# Side-chain changes in a nanobody designed against a bacterial pyrophosphokinase

The target was 2-amino-4-hydroxy-6-hydroxymethyldihydropteridine pyrophosphokinase, a folate biosynthesis enzyme, from Nitrospirota. The site lay along a strand and the loop following it, with a helix alongside.

Target sequence, possibly one domain of the protein: MTLIALSIGSNLGKREENINKAIKMLSERGVIVQEVSSFYETEPWGYKDQPAFINIAVKAKTSLSPQKLLDVVKSIELKLGREKNFKWGPRLIDIDIIFYNDLIIDNDEIKIPHPLMQEREFVLKPLVEIMPHMVHPLFQRNIETLLNEFKGGIEIGKNNKHQD

Starting nanobody (VHH), 121 residues: QVQLVESGGGSVQAGGSLRLSCAASGYISSFSIVAWFRQAPGKGDERVAVIFRNVDIENYADSVKGRFTISQDNAKNTVYLQMNSLKPEDTALYYCASRDLSRPSARYINWGQGTQVTVSS

This is the structural model for those sequences.
């Protein structure tokens, strides 16, 4: 069984229920859930007249390969209402593979660890709650340290220009 | 706001069974997580079983897997721990705790006082 970390987000409909459905579907498809974080909301400022994202981190184990895990993740996103032909339309759920043990995979289909995680508080905060000591295999820092460096304005890696 | 009360502890011979109950006296949201912990004399706390109640998913410590089963009865607002094939090493104070996923500042915010389980050889 391989240790994995997932980030799950929703910004449409009943966001907590969408996330719970995704977790249940993962558990039915070879992902053994060990821990879940609390729900994290991306606002308080951006929430006034529009729904904000809710994000959660999941610590789990799996016997699925990285490719099979990606296939499962994509299948769940599709079933929960991400339209097949919309590249930037509304999404009920986003599921990202953050870690697959200490593997580094960077090809056209799979990027693990998730390439923007160190610059995204909505990934780092939930992950610190459940896996603060997990070491990022590329940056050789644990998640708690990455969050502290993000909050301190420290640039992580060589080029961290990303759109949020 | 939520009180948790354990029951069902006692003494049993090795190989026996017990069922612990964790009754809640208040509202537990559908996003709550409930876990059973144990503390043996001179040892730290061990989470032996957890149920993610909102999705009805369970997980177990390796030390009890295959012997212990966590379950819930939402109509009774109660979580159970069925303990089979008990060993002297299972002797501990067993207590339940709950976590509200809507509150990111705390992992387990409601704690029971515990029920003693003693397994004799």
């Amino acid at each position: 069984m391989t240790l994995i970390a997932l980030s799950i987000g929703s910004n449409l409909g009943k966001r907590e229920e969408n996330i719970n459905k995704a977790i249940k579907m993962l558990s039915e498809r070879g992902v053994i859930v060990q821990e879940v974080s609390s729900f994290y909301e991306t606002e308080p400022w951006g929430y006034k007249d529009q729904p904000a994202f809710i994000n959660i981190a999941v610590k789990a184990k799996t016997s699925l390969s990285p490719q099979k895990l990606l296939d499962v993740v994509k299948s769940i996103e599709l079933k929960l209402g991400r339209e097949k032909n919309f590249k930037w339309g509304p999404r009920l759920i986003d599921i990202d593979i953050i870690f697959y043990n200490d593997l580094i995979i960077d090809n056209d289909e799979i990027k693990i660890p998730h390439p923007l995680m160190q610059e995204r508080e909505f990934v780092l905060k939930p992950l610190v709650e459940i896996m603060p000591h997990m070491v990022h295999p590329l940056f050789q820092r644990n998640i708690e340290t990455l969050l502290n460096e993000f909050k301190g304005g420290i640039e992580i890696g060589k080029n961290n220009k990303h759109q949020d | 706001q939520v009180q948790l009360v354990e029951s069902g502890g006692g003494s049993v011979q090795a190989g026996g069974s017990l069922r612990l109950s964790c009754a809640a006296s208040g509202y537990i949201s559908s996003f709550s997580i409930v876990a059973w912990f144990r503390q043996a004399p001179g040892k730290g706390d061990e989470r032996v079983a957890v149920i993610f109640r909102n999705v009805d998913i369970e997980n177990y410590a390796d030390s009890v897997k295959g012997r212990f089963t966590i379950s819930q009865d939402n109509a009774k607002n109660t979580v159970y721990l069925q303990m089979n094939s008990l060993k002297p090493e299972d002797t501990a104070l067993y207590y339940c705790a709950s976590r509200d996923l809507s509150r990111p500042s705390a992992r387990y915010i409601n704690w029971g006082q515990g029920t003693q389980v003693t397994v004799s050889s």

Numbering runs sequentially along each chain and follows no antibody scheme. The structures and binding outcomes were all computed, with no experimental measurements behind them.

In the starting model, the binder's CDR2 lay against the target helix bearing Asn20, Ile23, Lys24 and Ser27, and against the strand from Val33 to Val36. CDR3 followed the target from Glu35 to Tyr40. Each candidate carried one substitution and was compared with its parent, the best design up to that point.

## CDR3 at the target loop, and CDR1

The predicted affinity of L101Q was an improvement over the starting design. In CDR3, Leu101 had rested against target Val36, Ser38 and Phe39, with a main-chain hydrogen bond to Phe39. Glutamine gave up the Val36 contact, kept the rest and added a hydrogen bond to the backbone of target Ser37. An amide probably suited this loop because it could pair with exposed backbone, which a leucine side chain cannot do.

Contacts shifted elsewhere too. Binder Phe52 reached target Gln34 and binder Asp56 gained a backbone hydrogen bond to target Lys24, while binder Phe31 left target Glu16 and Phe39, and binder Asn54 lost its bond to target Asn20. This candidate became the parent.

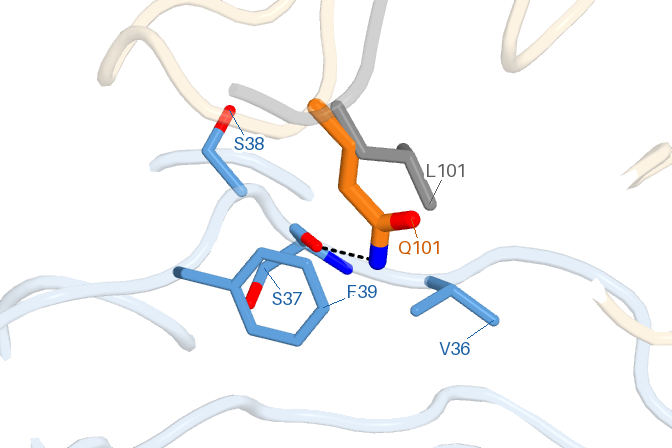
L101Q beside target Val36, Ser37, Ser38 and Phe39, with the old side chain in gray, the new one in orange and target residues in blue. In every panel, a dashed line is a polar contact in that particular model; some don't hold up in repeat predictions, and the text doesn't count them.

With I28L, predicted binding came out about equal to the parent's. Neither isoleucine nor leucine made a lasting target contact from this CDR1 position, so exchanging the two isomers presumably changed little that the target could sense. Ile28 stayed.

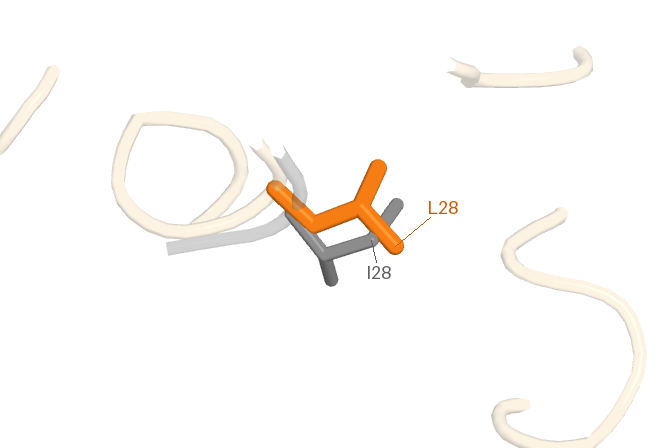
I28L in CDR1, with no target residue near enough to draw.

## CDR2 at the strand, and CDR3 near target Tyr40

In terms of modelled binding, N59L was a large step backward. Asn59 in CDR2 had hydrogen-bonded to the backbone of target Val33 and leaned on Gln34. Leucine still touched Gln34 but could not make the bond, and binder Phe52 lost its own contact with that residue. The likely cost was a backbone group on the target strand left without its polar partner. The substitution was dropped.

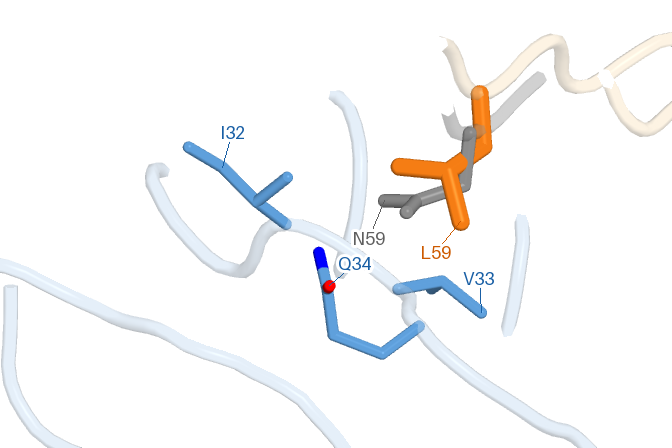
N59L alongside target Ile32, Val33 and Gln34.

In the presence of P104K, binding appeared enhanced in the prediction. Pro104 in CDR3 had sat against target Tyr40. Lysine kept that contact and added a backbone hydrogen bond to target Ser38, while binder Arg103 lost its equivalent bond. Removing the proline ring frees a backbone NH and may have let the loop settle differently. A positive charge may also have suited nearby target Glu129, although no salt bridge appeared. P104K was carried forward with L101Q.

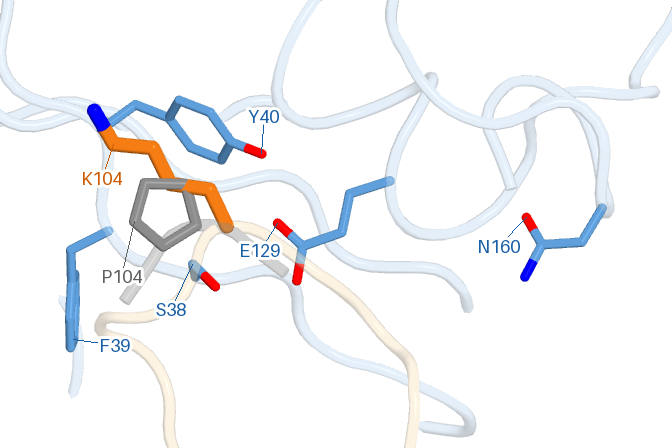
P104K with target Ser38, Phe39, Tyr40, Glu129 and Asn160.

## The helix face and the strand around target Glu35

The I57P substitution sharply reduced predicted affinity. Ile57 in CDR2 had nestled between helix and strand, touching target Ile23, Lys24, Ser27 and Val33. The proline candidate could not be placed reliably on the target, so there were no new contacts to inspect. Proline plausibly both filled the space poorly and distorted the CDR2 backbone. The parent was kept.

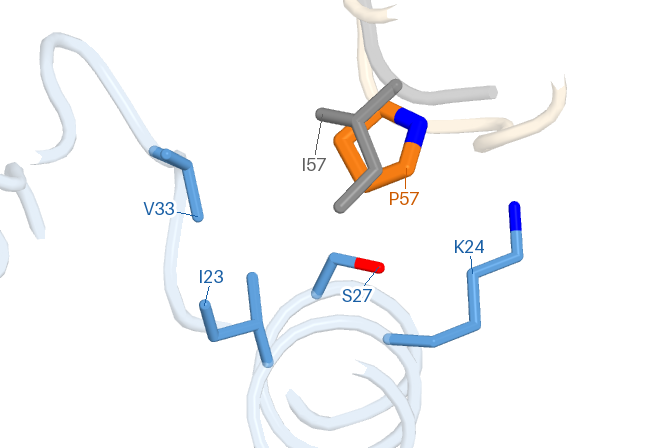
I57P laid onto the parent's pose, with target Ile23, Lys24, Ser27 and Val33.

The computed consequence of R99I was greatly weakened binding. Arg99 in CDR3 had formed salt bridges with target Glu35 and Glu129, plus a hydrogen bond to the backbone of Val36. With isoleucine, no trustworthy binding arrangement emerged. A short hydrocarbon side chain offers neither the charge nor the hydrogen-bond donors, which probably explained the loss. Arg99 was retained.

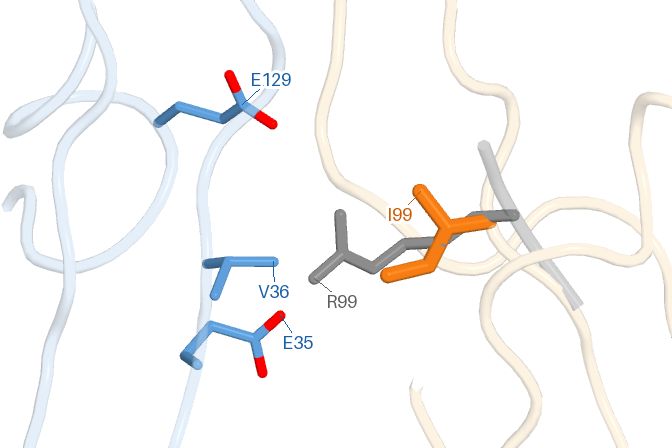
R99I superimposed on the parent's pose, near target Glu35, Val36 and Glu129.

For R99E, predicted affinity showed a steep decline from the parent. This candidate's position on the target was also uncertain. Where arginine had bridged target Glu35 and Glu129, glutamate would have brought a third negative charge, presumably turning attraction into repulsion. It was discarded.

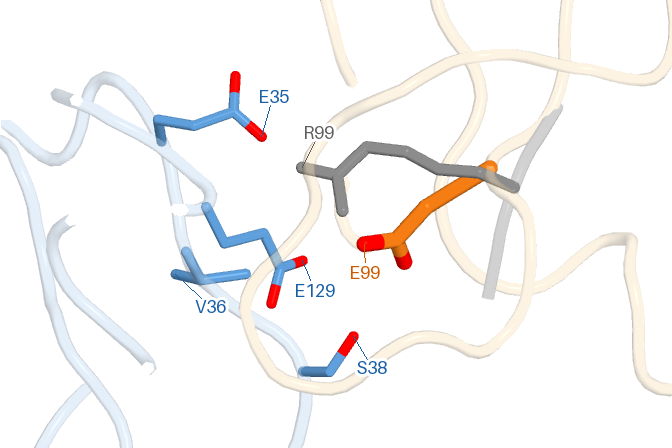
R99E laid onto the parent's pose, with target Glu35, Val36, Ser38 and Glu129.

With F52H, modelled binding came out far weaker than the parent's. Phe52 in CDR2 had covered the target strand from Val33 through Val36, whereas the histidine candidate yielded no dependable complex. Histidine is aromatic but smaller and more polar, which suggested that this stretch favored a broad nonpolar face. Phe52 remained.

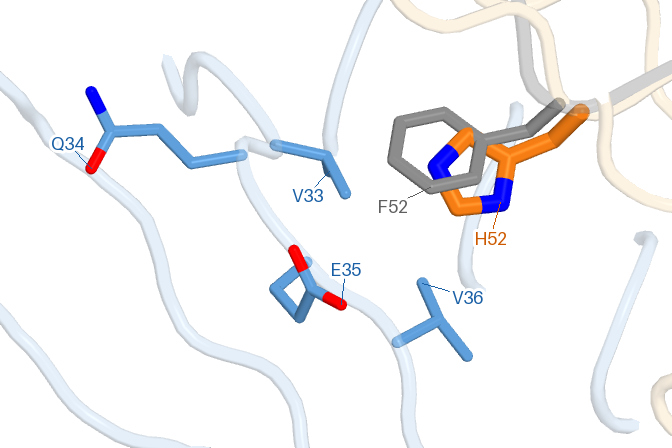
F52H with target Val33, Gln34, Glu35 and Val36.

## CDR3 beside target Ser38

In terms of predicted binding, R103K was a step backward. Binder Arg103 had only grazed target Ser38, while lysine made a backbone hydrogen bond to it. With the charge conserved and a bond gained, the contacts did not explain the result. The parent stood.

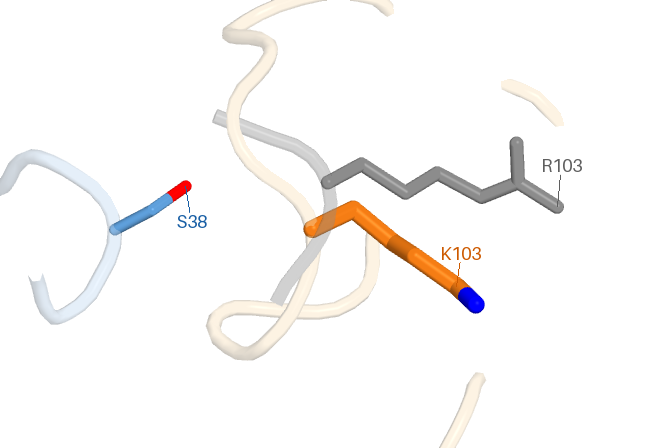
R103K next to target Ser38.

In the presence of K104Q, computed binding appeared diminished. Glutamine kept both of binder Lys104's contacts, the backbone hydrogen bond to target Ser38 and the packing against Tyr40, so these could not account for the difference. One possible reading was a longer-range attraction to target Glu129, which lysine could supply and neither proline nor glutamine could. Lys104 stayed.

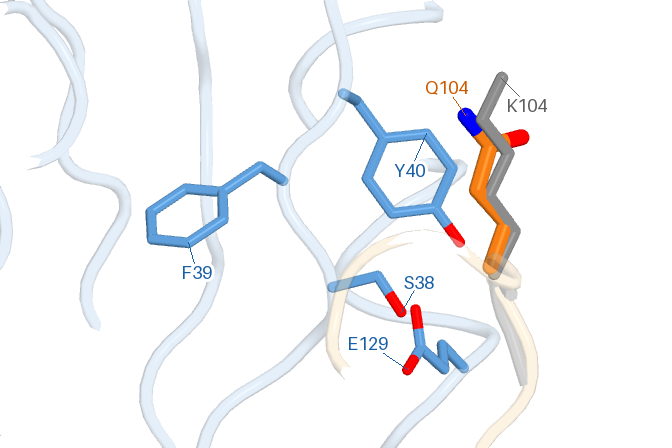
K104Q with target Ser38, Phe39, Tyr40 and Glu129.

## CDR1, and CDR2 across helix and strand

The F31N substitution enhanced predicted affinity. In the parent, Phe31 of CDR1 had no persistent contact with the target, and asparagine made none either. The one gain lay elsewhere, where binder Gln101 now touched target Val36. An indirect effect on the neighboring CDR3 was possible, but the contacts left the cause open. F31N joined L101Q and P104K in the parent.

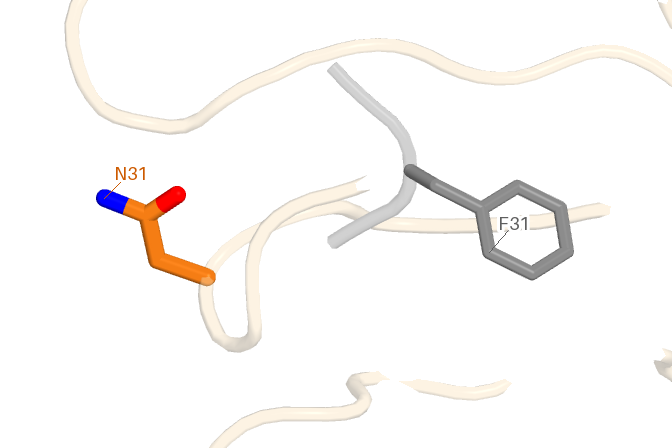
F31N with the previous binder laid onto the new pose and no target residue near enough to draw.

The expected consequence of V55A was weakened binding. Val55 in CDR2 had lain against target Asn20 and Ile23 and made a backbone hydrogen bond to Lys24. Alanine kept both packing partners but lost the bond. Binder Ile57 also left target Ile23, and binder Asn59 left target Gln34, suggesting that the smaller side chain changed how CDR2 was seated. A new backbone hydrogen bond between binder Ala106 and target Glu129 did not compensate, and Val55 was kept.

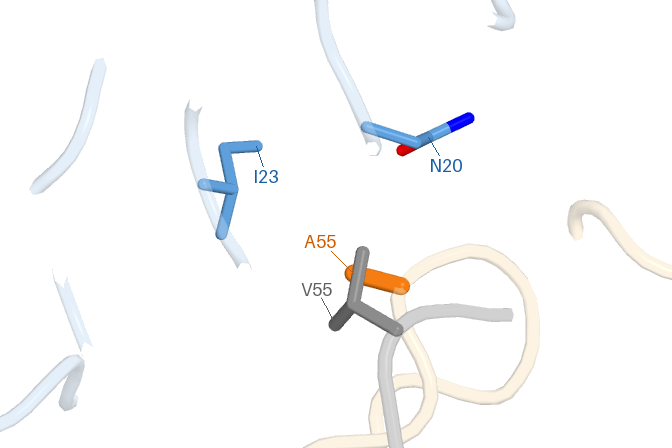
V55A against target Asn20 and Ile23.

The predicted affinity of I57V showed no real departure from the parent. Valine still touched target Ser27 and Val33 but no longer reached Ile23 or Lys24. Backbone hydrogen bonds from binder Val55 to target Lys24 and from binder Gln101 to target Ser38 also disappeared. Valine shares isoleucine's nonpolar, beta-branched shape, which may have mattered more than those individual contacts. With nothing gained, Ile57 stayed.

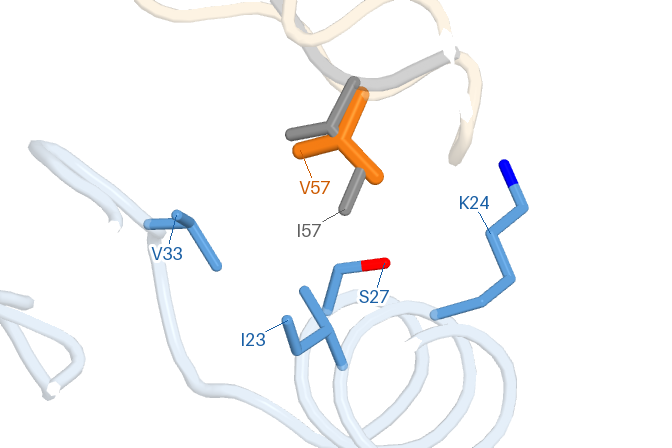
I57V among target Ile23, Lys24, Ser27 and Val33.

With N59T, computed binding came out weaker than the parent's. Threonine preserved the hydrogen bond to the backbone of target Val33, but both it and binder Phe52 lost touch with target Gln34. The setback was milder than leucine's had been against an earlier parent. That fitted the idea that the bond mattered most here, with asparagine also supplying useful packing. Asn59 was retained.

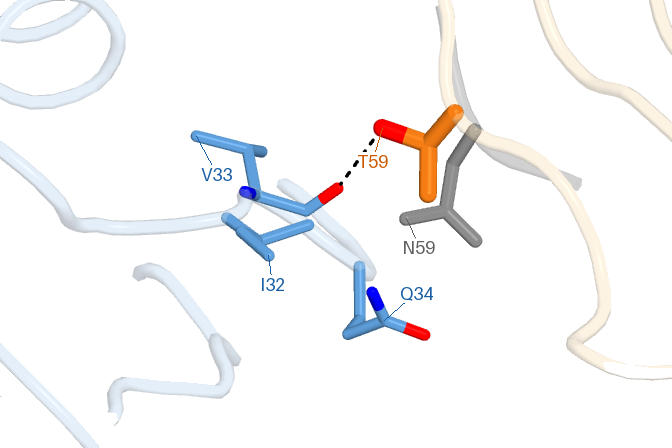
N59T alongside target Ile32, Val33 and Gln34.

## The acidic patch and the neighboring CDR2 surface

In terms of modelled binding, R99W was a major step backward. Tryptophan held no stable target contact, and binder Arg107 took over the salt bridges to target Glu35 and Glu129 and the bond to the Val36 backbone. Meanwhile, binder Gln101 and Lys104 lost their backbone hydrogen bonds to target Ser38, and Lys104 came away from target Tyr40. Recruiting another arginine apparently cost CDR3 its fit along the loop. The candidate was dropped.

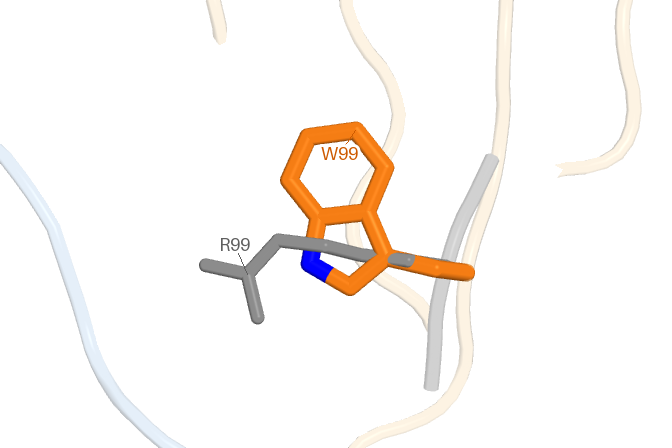
R99W with the parent laid onto the new pose and no target residue near enough to draw.

In the presence of E58Q, predicted binding appeared unaffected. Although it lay between two contacting CDR2 residues, binder position 58 did not steadily engage the target as either glutamate or glutamine, so its charge probably mattered little. Binder Gln101 lost its contact with target Val36 at no evident cost, a reason not to credit that contact for the gain from F31N. Glu58 stayed.

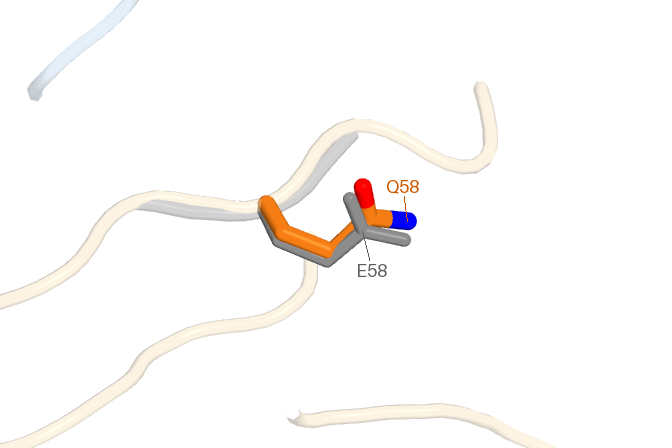
E58Q in CDR2, with no target residue close enough to show.

The F52V substitution greatly reduced computed affinity. Of the target stretch from Val33 to Val36 that phenylalanine had covered, valine reached only Val36. Binder Asp56 also lost its backbone hydrogen bond to target Lys24, and binder Gln101 its contact with target Val36. Together with F52H, this suggested that the position needed both size and nonpolar character. The parent was unchanged.

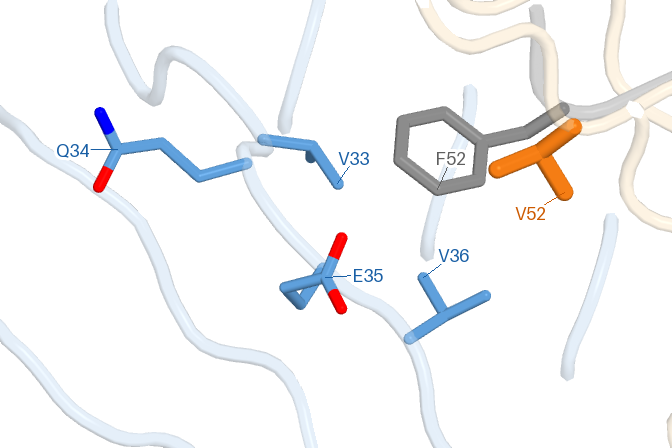
F52V with target Val33, Gln34, Glu35 and Val36.

The predicted consequence of I57M was severely weakened binding. Methionine kept target Ile23 and Val33 but lost Lys24 and Ser27, and binder Phe52 and Asn59 both withdrew from target Gln34. Since the smaller valine had been tolerated, shape was the likelier problem: a flexible, unbranched chain may have seated CDR2 less well than a beta-branched one. Ile57 was kept.

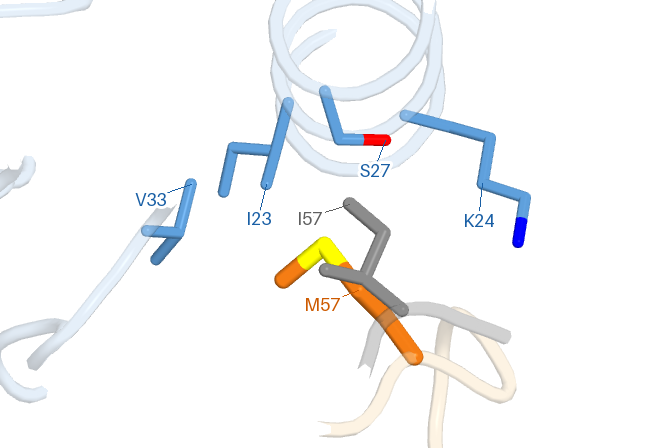
I57M among target Ile23, Lys24, Ser27 and Val33.

## The whole interface

The best design carried F31N, L101Q and P104K. It was predicted to bind far better than the starting nanobody, and its interface was modelled with confidence.

Final sequence: QVQLVESGGGSVQAGGSLRLSCAASGYISSNSIVAWFRQAPGKGDERVAVIFRNVDIENYADSVKGRFTISQDNAKNTVYLQMNSLKPEDTALYYCASRDQSRKSARYINWGQGTQVTVSS

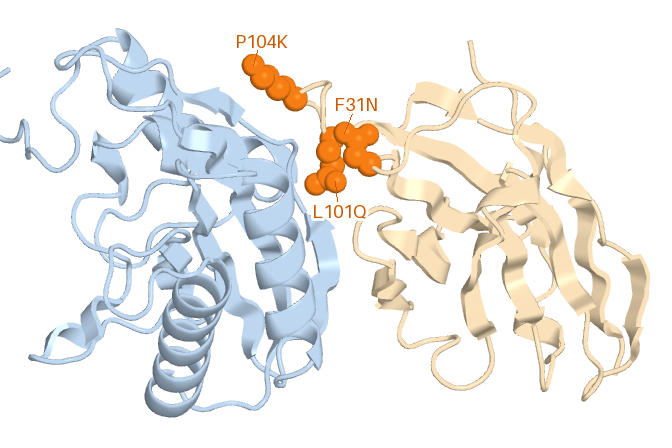
The final complex, with the target in pale blue, the binder in pale orange and the side chains from F31N, L101Q and P104K as orange spheres.

Against the target's helix and strand, the predictions favored a closely fitted CDR2: a large nonpolar ring at binder position 52, valine over alanine at 55, a beta-branched isoleucine or valine at 57, and asparagine at 59 to bond with the strand's backbone. Framework Arg47 of the binder also engaged target Gln34 and Glu35, but was never varied.

In CDR3, they favored arginine at 99 between target Glu35 and Glu129, glutamine at 101 to pair with the target loop's backbone, and lysine at 104. Arginine at binder position 103 and asparagine at 31 in CDR1 were preferred for less clear reasons, while positions 28 and 58 tolerated conservative changes.

The substitutions to avoid, by these predictions, were those that put a hydrophobic or acidic residue at binder position 99, a smaller or more polar one at 52, proline or methionine at 57, or a side chain unable to hydrogen-bond at 59.